# Design review: a minibinder for a Helicobacter HP0268 domain-containing protein

A tyrosine in a loop, just past the end of a strand, stood out at this site on the HP0268 domain-containing protein from Helicobacter. The site's strands mixed aromatic, aliphatic and charged side chains, and its loops carried several lysines.

Target sequence: MENKEIKLAKESLKDSKSESISLAKMGEIVDKGGKNGAFFYLSKDNQEKDLKKLESFFKARKRNIMLRELRYNMDTKDYIYELHVL

Starting minibinder, 93 residues: SLFRVDLEGLSPEEVFYVATWFISPLHVAAYHIRYLGESEGVSFEEVARSYRKVRRRLEEIARRLGGFDRQFARLLLRELEREYRALREAAAQ

Modelled complex:
């Protein structure tokens, strides 16, 4: 579970590839943020099962998550995820 | 910094992508100030400068283009103004 890789959103639409991050590394970043937690911007290309693993991972760590879609044009398919872990 | 933006040479879609990344943190910052009493790490001068860059660029798109680009630029302008005002009001408490 904690070695599972999550796809990050591209930093710019000009980029051909997005980066990935492990759940373990996300956990480290959230812990370093203390009570403020952390924000992650995720690709829409993550499979639903992997987003569920992400949710389970942070719930097991006693964290709340808020996940929402951020659209960047009128096409409803053009979005990224904003994840706030607090 | 989450509030620093660079819009030089970007297409309308790329501007919208950057604007979305800018607007979302404004909402979160206002939340942290209003409900958690936390304003650390927010440079209001930097936010104001970046707000003006994003606003100017979205206004240019709305003036120069039509169709969905104009519609989405106007939507983002509305959201940008709403969230920026909310942040300013939260900081003034």
């Amino acid at each position: 579970m904690e070695n599972k890789e999550i796809k990050l959103a591209k930093e710019s639409l000009k980029d051909s590839k997005s980066e990935s991050i492990s759940l373990a590394k996300m956990g480290e970043i959230v812990d370093k943020g203390g009570k403020n937690g952390a924000f992650f911007y995720l690709s829409k290309d993550n499979q639903e099962k992997d987003l569920k693993k992400l949710e389970s991972f942070f719930k097991a760590r006693k964290r709340n998550i808020m996940l929402r879609e951020l659209r960047y044009n009128m096409d409803t398919k053009d979005y990224i995820y904003e994840l706030h872990v607090l | 910094s989450l509030f620093r933006v660079d819009l030089e040479g970007l297409s309308p879609e790329e501007v919208f992508y950057v604007a979305t990344w800018f607007i979302s943190p404004l909402h979160v910052a206002a939340y942290h100030i209003r409900y958690l009493g936390e304003s650390e790490g927010v440079s209001f001068e930097e936010v104001a400068r970046s707000y003006r860059k994003v606003r100017r660029r979205l206004e240019e798109i709305a003036r120069r283009l039509g169709g969905f680009d104009r519609q989405f630029a106007r939507l983002l302008l509305r959201e940008l103004e709403r969230e920026y005002r909310a942040l300013r009001e939260a900081a003034a408490q």

Every structure and binding verdict here came from computation, not experiment. Each round applied two binder mutations to the best design so far.

## 1. Y17->R and V28->S

The variant with Y17->R and V28->S was predicted to perform worse against the target than the starting design. In helix 1, an aromatic ring gave way to a positive charge and a small hydrophobic group to a hydroxyl. Neither design could be placed reliably on the target, so contacts offered no explanation. Both mutations were dropped.

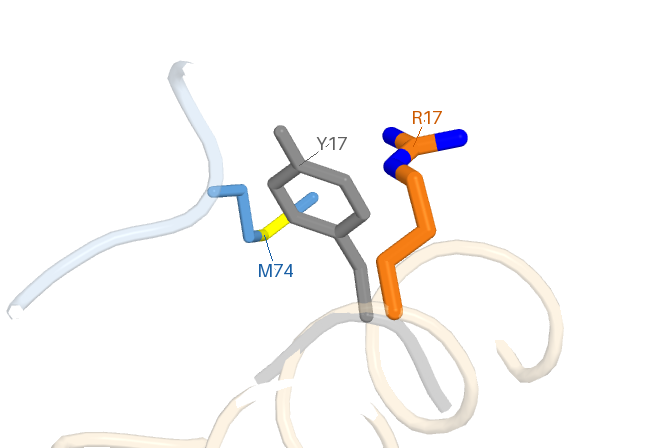
Y17->R near target M74, with the old binder laid onto the new pose, the old side chain gray, the new one orange and the target blue. These views use one predicted model apiece and draw its polar contacts as dashes; the description keeps to bonds found in a majority of the models.

## 2. W21->M and L65->H

For W21->M with L65->H, the computed verdict was highly beneficial, and this became the best design so far. The binder now had a well-defined pose. M21, in helix 1, lay against target Y41 and I80 and hydrogen-bonded to Y41 through its backbone, while H65, in a loop, made no lasting contact. Flexible methionine plausibly fitted where a rigid indole could not, although the two mutations were never separated.

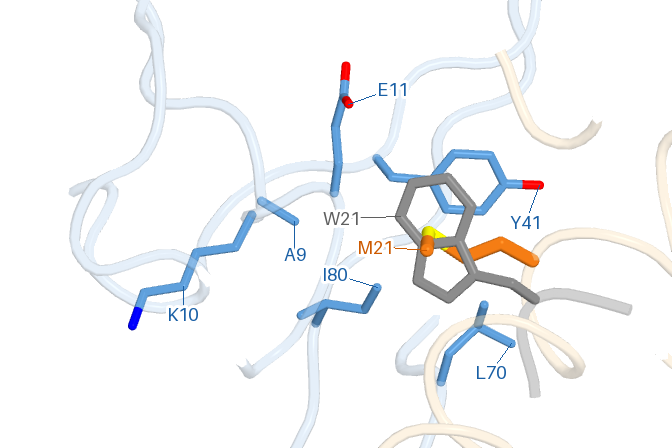
W21->M among target A9, K10, E11, Y41, L70 and I80.

## 3. E14->W and V28->Y

With E14->W and V28->Y, predicted affinity fell sharply, and neither was kept. These helix 1 positions had served different patches: E14 rested on target L13 and K14, and V28 on target F39 and H84. The variant had no dependable pose. Either large ring may have crowded a surface that suited the smaller residue.

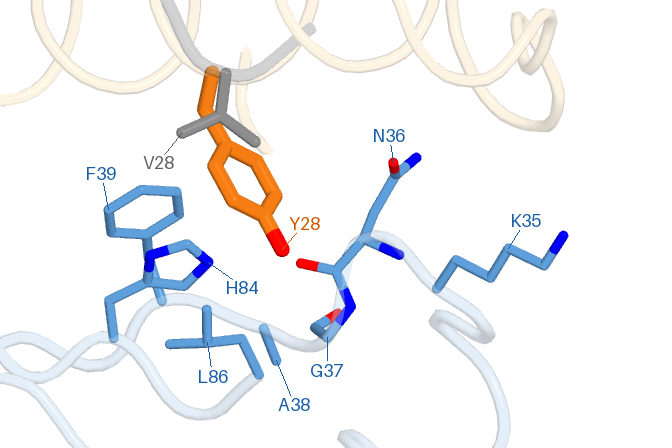
V28->Y near target N36, F39, H84 and L86, with the variant laid onto the earlier design's pose.

## 4. Y17->W and E38->Y

The modelled effect of Y17->W and E38->Y was strongly unfavorable for binding, and the pair was discarded. Y17, in helix 1, had hydrogen-bonded to the backbone of target K10 while nestling among K10, S12, L13, Y72 and I80. The binder's loop residue E38 had formed a salt bridge with target K35. No convincing placement remained, perhaps because tryptophan lacks the hydroxyl for the first interaction and tyrosine the charge for the second.

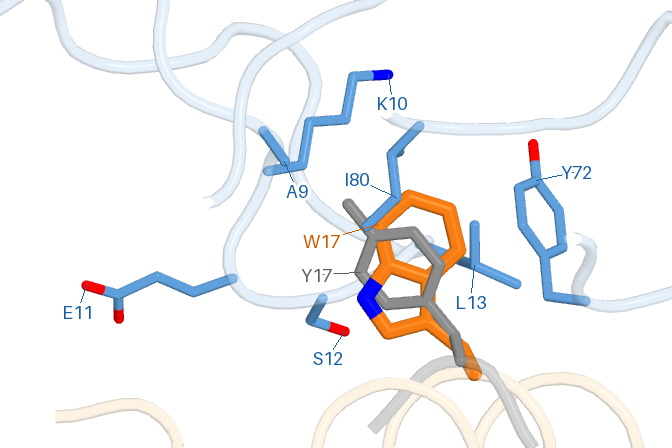
Y17->W among target K10, S12, L13, Y72 and I80.

## 5. M21->G and V28->N

The M21->G and V28->N variant performed worse in the predictions than the best design so far and was set aside. G21 kept none of methionine's contacts with target Y41 and I80, and N28 touched target F39 but no longer H84. Binder P25 picked up target Y41, while binder E13 and F16 left target Y72. Reduced hydrophobic packing along helix 1 was the likely cost.

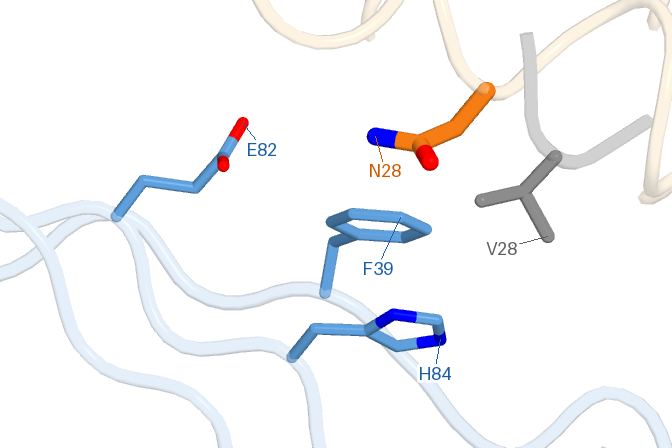
V28->N beside target F39, E82 and H84.

## 6. F16->M and V28->S

The computed verdict on F16->M with V28->S was detrimental, so neither went forward. F16, in helix 1, had leaned on target Y72, which methionine only grazed. S28 kept target F39 but lost H84, as asparagine had. Binder F72 gained target N73 and M74, whereas binder E13 and F68 lost their packing against target Y72 and N73, respectively. A ring at 16, a nonpolar group at 28, or both appeared useful.

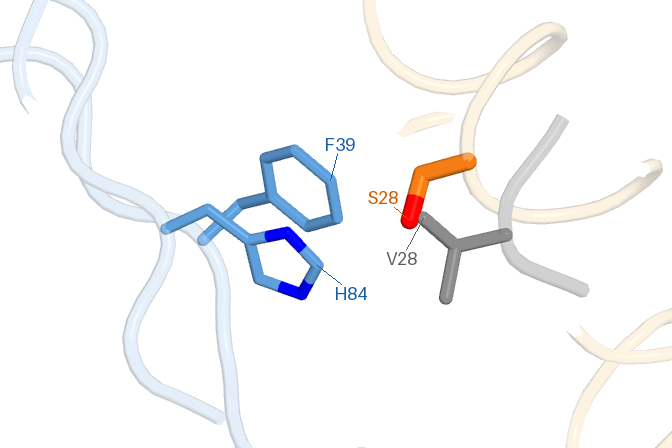
V28->S beside target F39 and H84.

## 7. T20->R and F72->H

When the binder took T20->R and F72->H, its expected affinity fell, and both were rejected. In helix 1, T20 had only brushed target L70 and R71; arginine reached L70 and Y72 and hydrogen-bonded to the R71 backbone. In helix 3, H72 retained phenylalanine's contact with target Y72, bonded to its backbone and also touched N73.

However, binder E13 and F16 came away from target Y72, and E13 lost its hydrogen bond to target N73. The new contacts may have displaced more valuable ones.

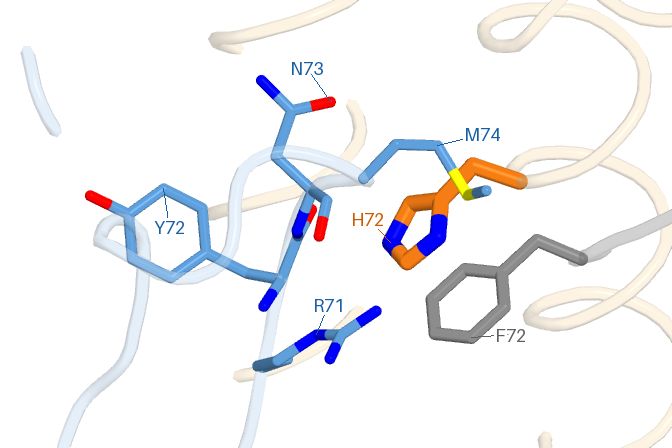
Binder F72->H beside target R71, Y72, N73 and M74.

## 8. E14->W and H32->Y

E14->W and H32->Y had a strongly unfavorable predicted effect on binding and were not retained. E14 had touched target L13 and K14, and H32, late in helix 1, had packed against and hydrogen-bonded to target N36. The variant could not be positioned with confidence. Tryptophan at 14 had now accompanied two such results, which cast suspicion on it without isolating it.

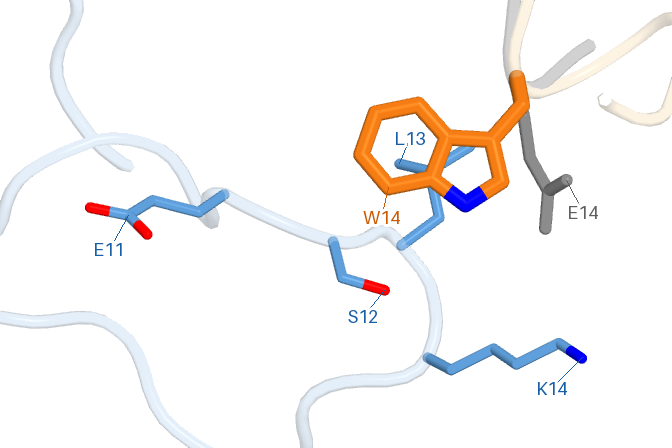
E14->W beside target E11, S12, L13 and K14.

## 9. E13->D and E14->A

The E13->D and E14->A variant was predicted to perform far worse than the best design so far and was dropped. E13, in helix 1, had spanned target L13 and Y72 and hydrogen-bonded to N73, despite the like charge of target D78 nearby. With both side chains shortened, no reliable pose emerged. Aspartate preserves the charge, so lost reach at 13, or lost packing from 14 onto target L13 and K14, was a reasonable explanation.

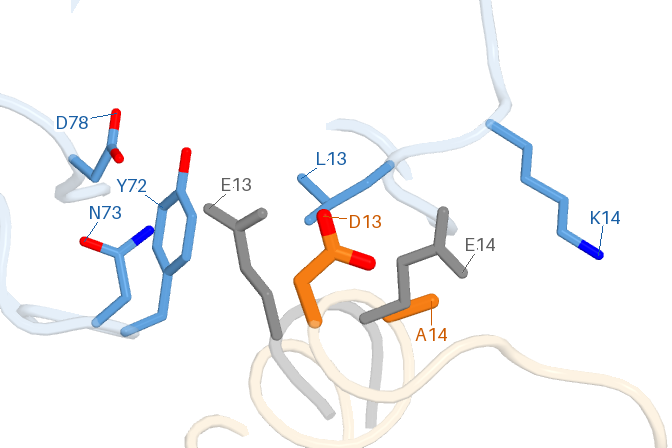
E13->D and E14->A among target L13, K14, Y72, N73 and D78.

## 10. M21->E and E38->D

M21->E with E38->D was computed to be severely detrimental, and the best design so far stood. The variant's placement was uncertain. Glutamate probably paid a desolvation penalty where methionine had covered target Y41 and I80, and the shorter acid at 38 may have strained the salt bridge to target K35.

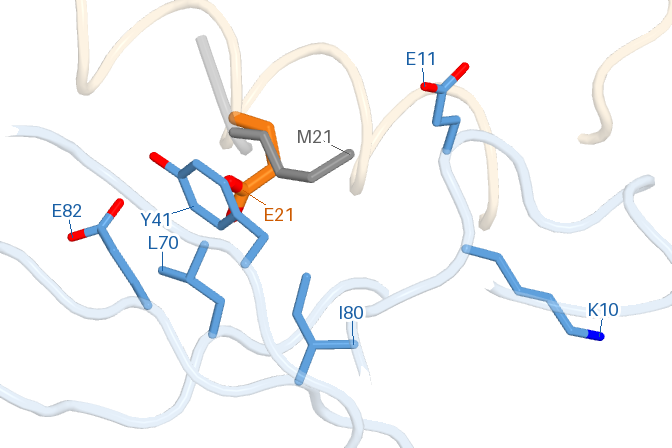
M21->E near target Y41, L70, I80 and E82, with the variant laid onto the earlier design's pose.

## 11. P25->R and F68->E

With P25->R and F68->E, predicted affinity rose greatly, and both were carried forward. In helix 1, P25 had touched target F39, whereas R25 lay against target Y41. In helix 3, E68 kept phenylalanine's contact with target M74 but gave up N73.

Elsewhere, binder T20 gained a hydrogen bond to the backbone of target R71, binder S24 met target L70, and binder Y31 met target H84. Proline interrupts helical hydrogen bonding, so its removal may have seated helix 1 better, though a contribution from E68 could not be excluded.

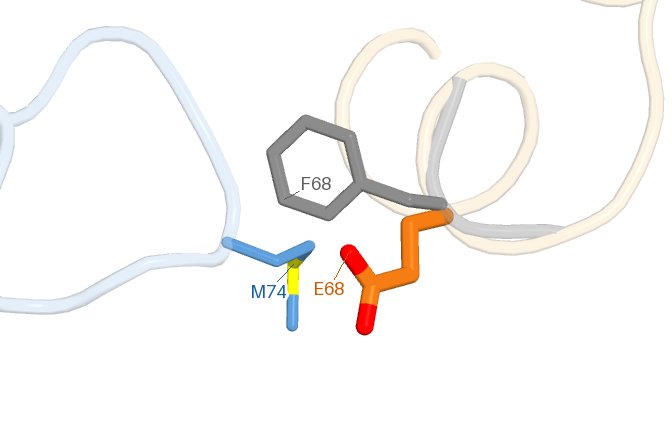
F68->E beside target M74, with the old binder laid onto the new pose.

## 12. E14->M and F16->L

The modelled effect of E14->M and F16->L was unfavorable for binding, and neither was adopted. M14 touched target S12 and L13 in place of L13 and K14, and L16 scarcely reached target Y72. Binder L10 lost target K14, and binder E13 lost target Y72 and N73. Binder T20 and V28 gained target L70 and H84, respectively, but this apparently did not offset removing an acid beside a lysine and a ring beside a tyrosine.

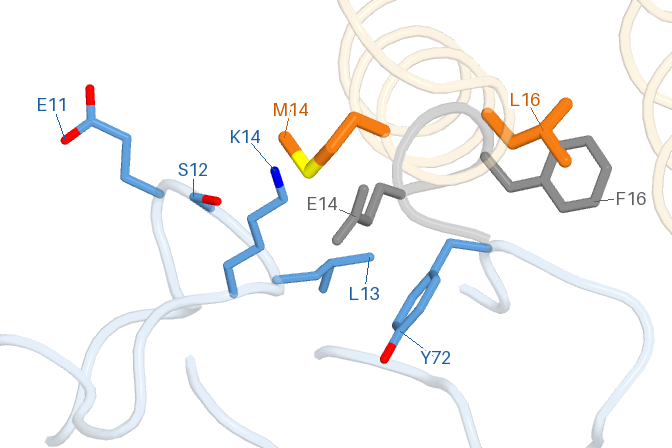
E14->M and F16->L near target S12, L13, K14 and Y72.

## 13. E13->F and Y17->Q

The E13->F and Y17->Q variant fared far worse in the predictions than the best design so far and was discarded. F13 still met target L13 and Y72 but lacked the hydrogen bond to N73. Of tyrosine's many partners, Q17 retained only target Y72. Binder L10 and E14 also let go of the target loop around K14. Fresh contacts from binder L2 and T20 seemed a poor exchange for that loop.

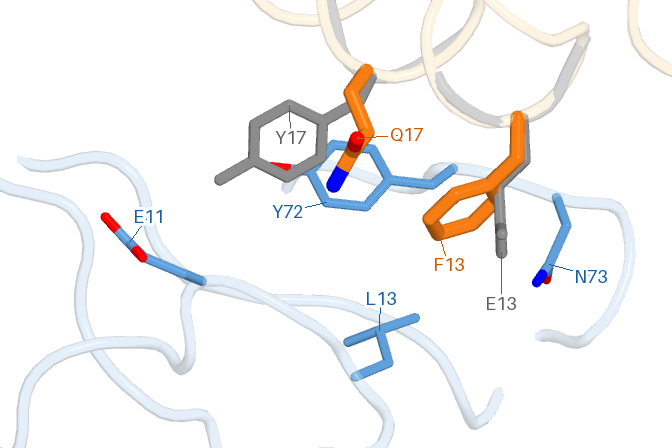
Y17->Q and E13->F near target E11, L13, Y72 and N73, with the old binder laid onto the new pose.

## 14. R25->E and E68->R

The computed verdict on R25->E with E68->R was inconsequential, so R25 and E68 stayed. E25 kept target Y41 and added F39, while R68 touched target M74 as glutamate had. Unless two effects cancelled, charge mattered little at either position. This fitted the idea that round 11 owed more to removing proline than to adding a particular charge.

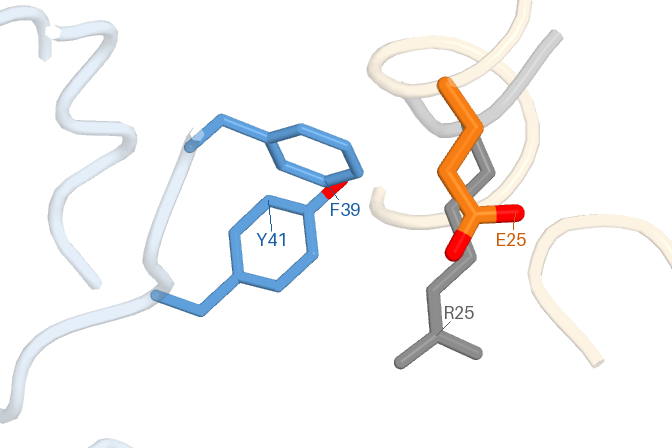
R25->E beside target F39 and Y41.

## 15. V18->Q and E38->S

Modified by V18->Q and E38->S, the binder rose in expected affinity and became the best design so far. V18, in helix 1, had made no consistent contact, but Q18 hydrogen-bonded to the backbone of target E11. S38 exchanged glutamate's packing against target K35 and N36 for a hydrogen bond to N36. Binder H27 gained target R68 and binder V28 regained target H84, while binder E14 lost target L13. Either new bond could have helped secure an edge of the interface.

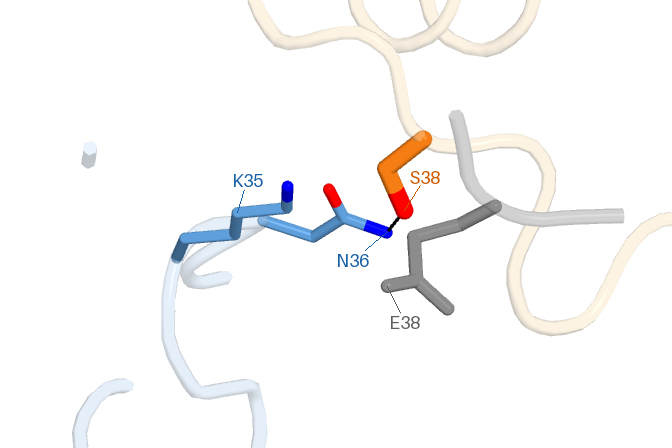
E38->S beside target K35 and N36.

## 16. Y17->V and Q71->Y

Y17->V and Q71->Y had a strongly unfavorable predicted effect on binding and were not kept. V17 touched target L13 and Y72 but lost K10, S12 and I80, while Y71, in helix 3, met target M74 just as glutamine had. Binder L10 and E14 left target K14, and binder Q18 lost its bond to target E11, although binder T20, S24 and R25 gained contacts on the strands. As in round 13, a smaller residue at 17 seemed to release the target's K10 to K14 loop.

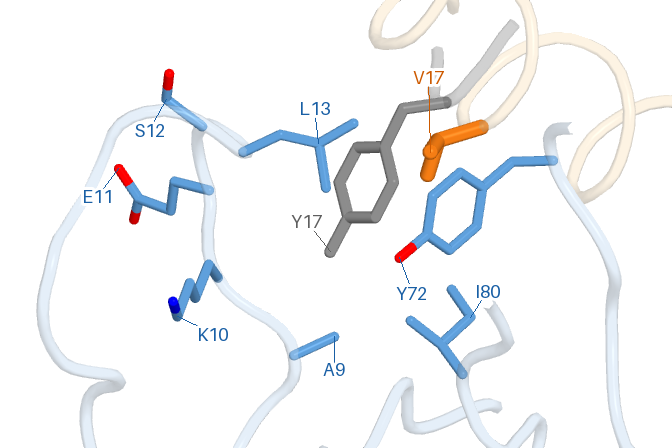
Y17->V among target K10, S12, L13, Y72 and I80.

## What the target wanted

The best design overall came from round 15 and was predicted to bind far better than the start, with a confidently modelled interface. It carried W21->M, L65->H, P25->R, F68->E, V18->Q and E38->S.

Final sequence: SLFRVDLEGLSPEEVFYQATMFISRLHVAAYHIRYLGSSEGVSFEEVARSYRKVRRRLEEIARRHGGEDRQFARLLLRELEREYRALREAAAQ

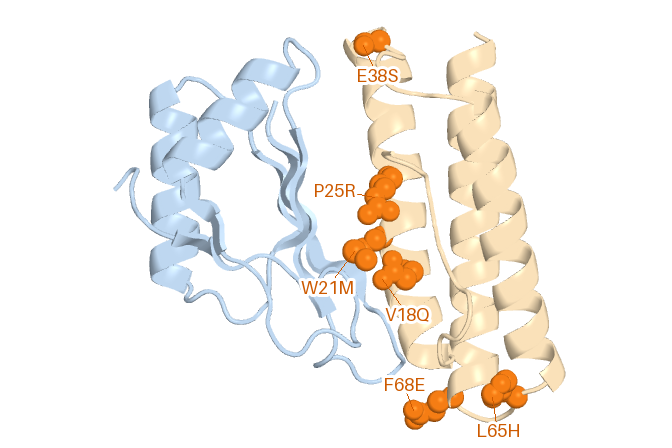
The final complex, with the target pale blue, the binder pale orange and side chains that differ from the start as orange spheres.

The predictions favored an interface carried by helix 1, though paired mutations left each preference an inference. Tyrosine at 17 bridged the target's K10 loop, Y72 and I80. Around it, the favored residues were glutamates at 13 and 14, reaching target N73 and K14, phenylalanine at 16 against target Y72, and a hydrogen-bonding glutamine at 18.

Over the strands, the predictions favored flexible, nonpolar methionine at 21 against target Y41 and I80, a helix-compatible residue at 25, and compact valine at 28 against target F39 and H84. Binder H32 and S38 supplied hydrogen bonds to target N36. From helix 3, binder F72 covered target R71 to M74, and swapping the charges at 25 and 68 was tolerated.

The predictions argued against replacing binder Y17, shortening the acids at 13 and 14, and putting large rings at 14 or 28. Also disfavored were small polar residues at 28, proline at 25, and tryptophan, glycine or glutamate at 21. Added contacts did not pay when existing ones around target K14 or Y72 were lost.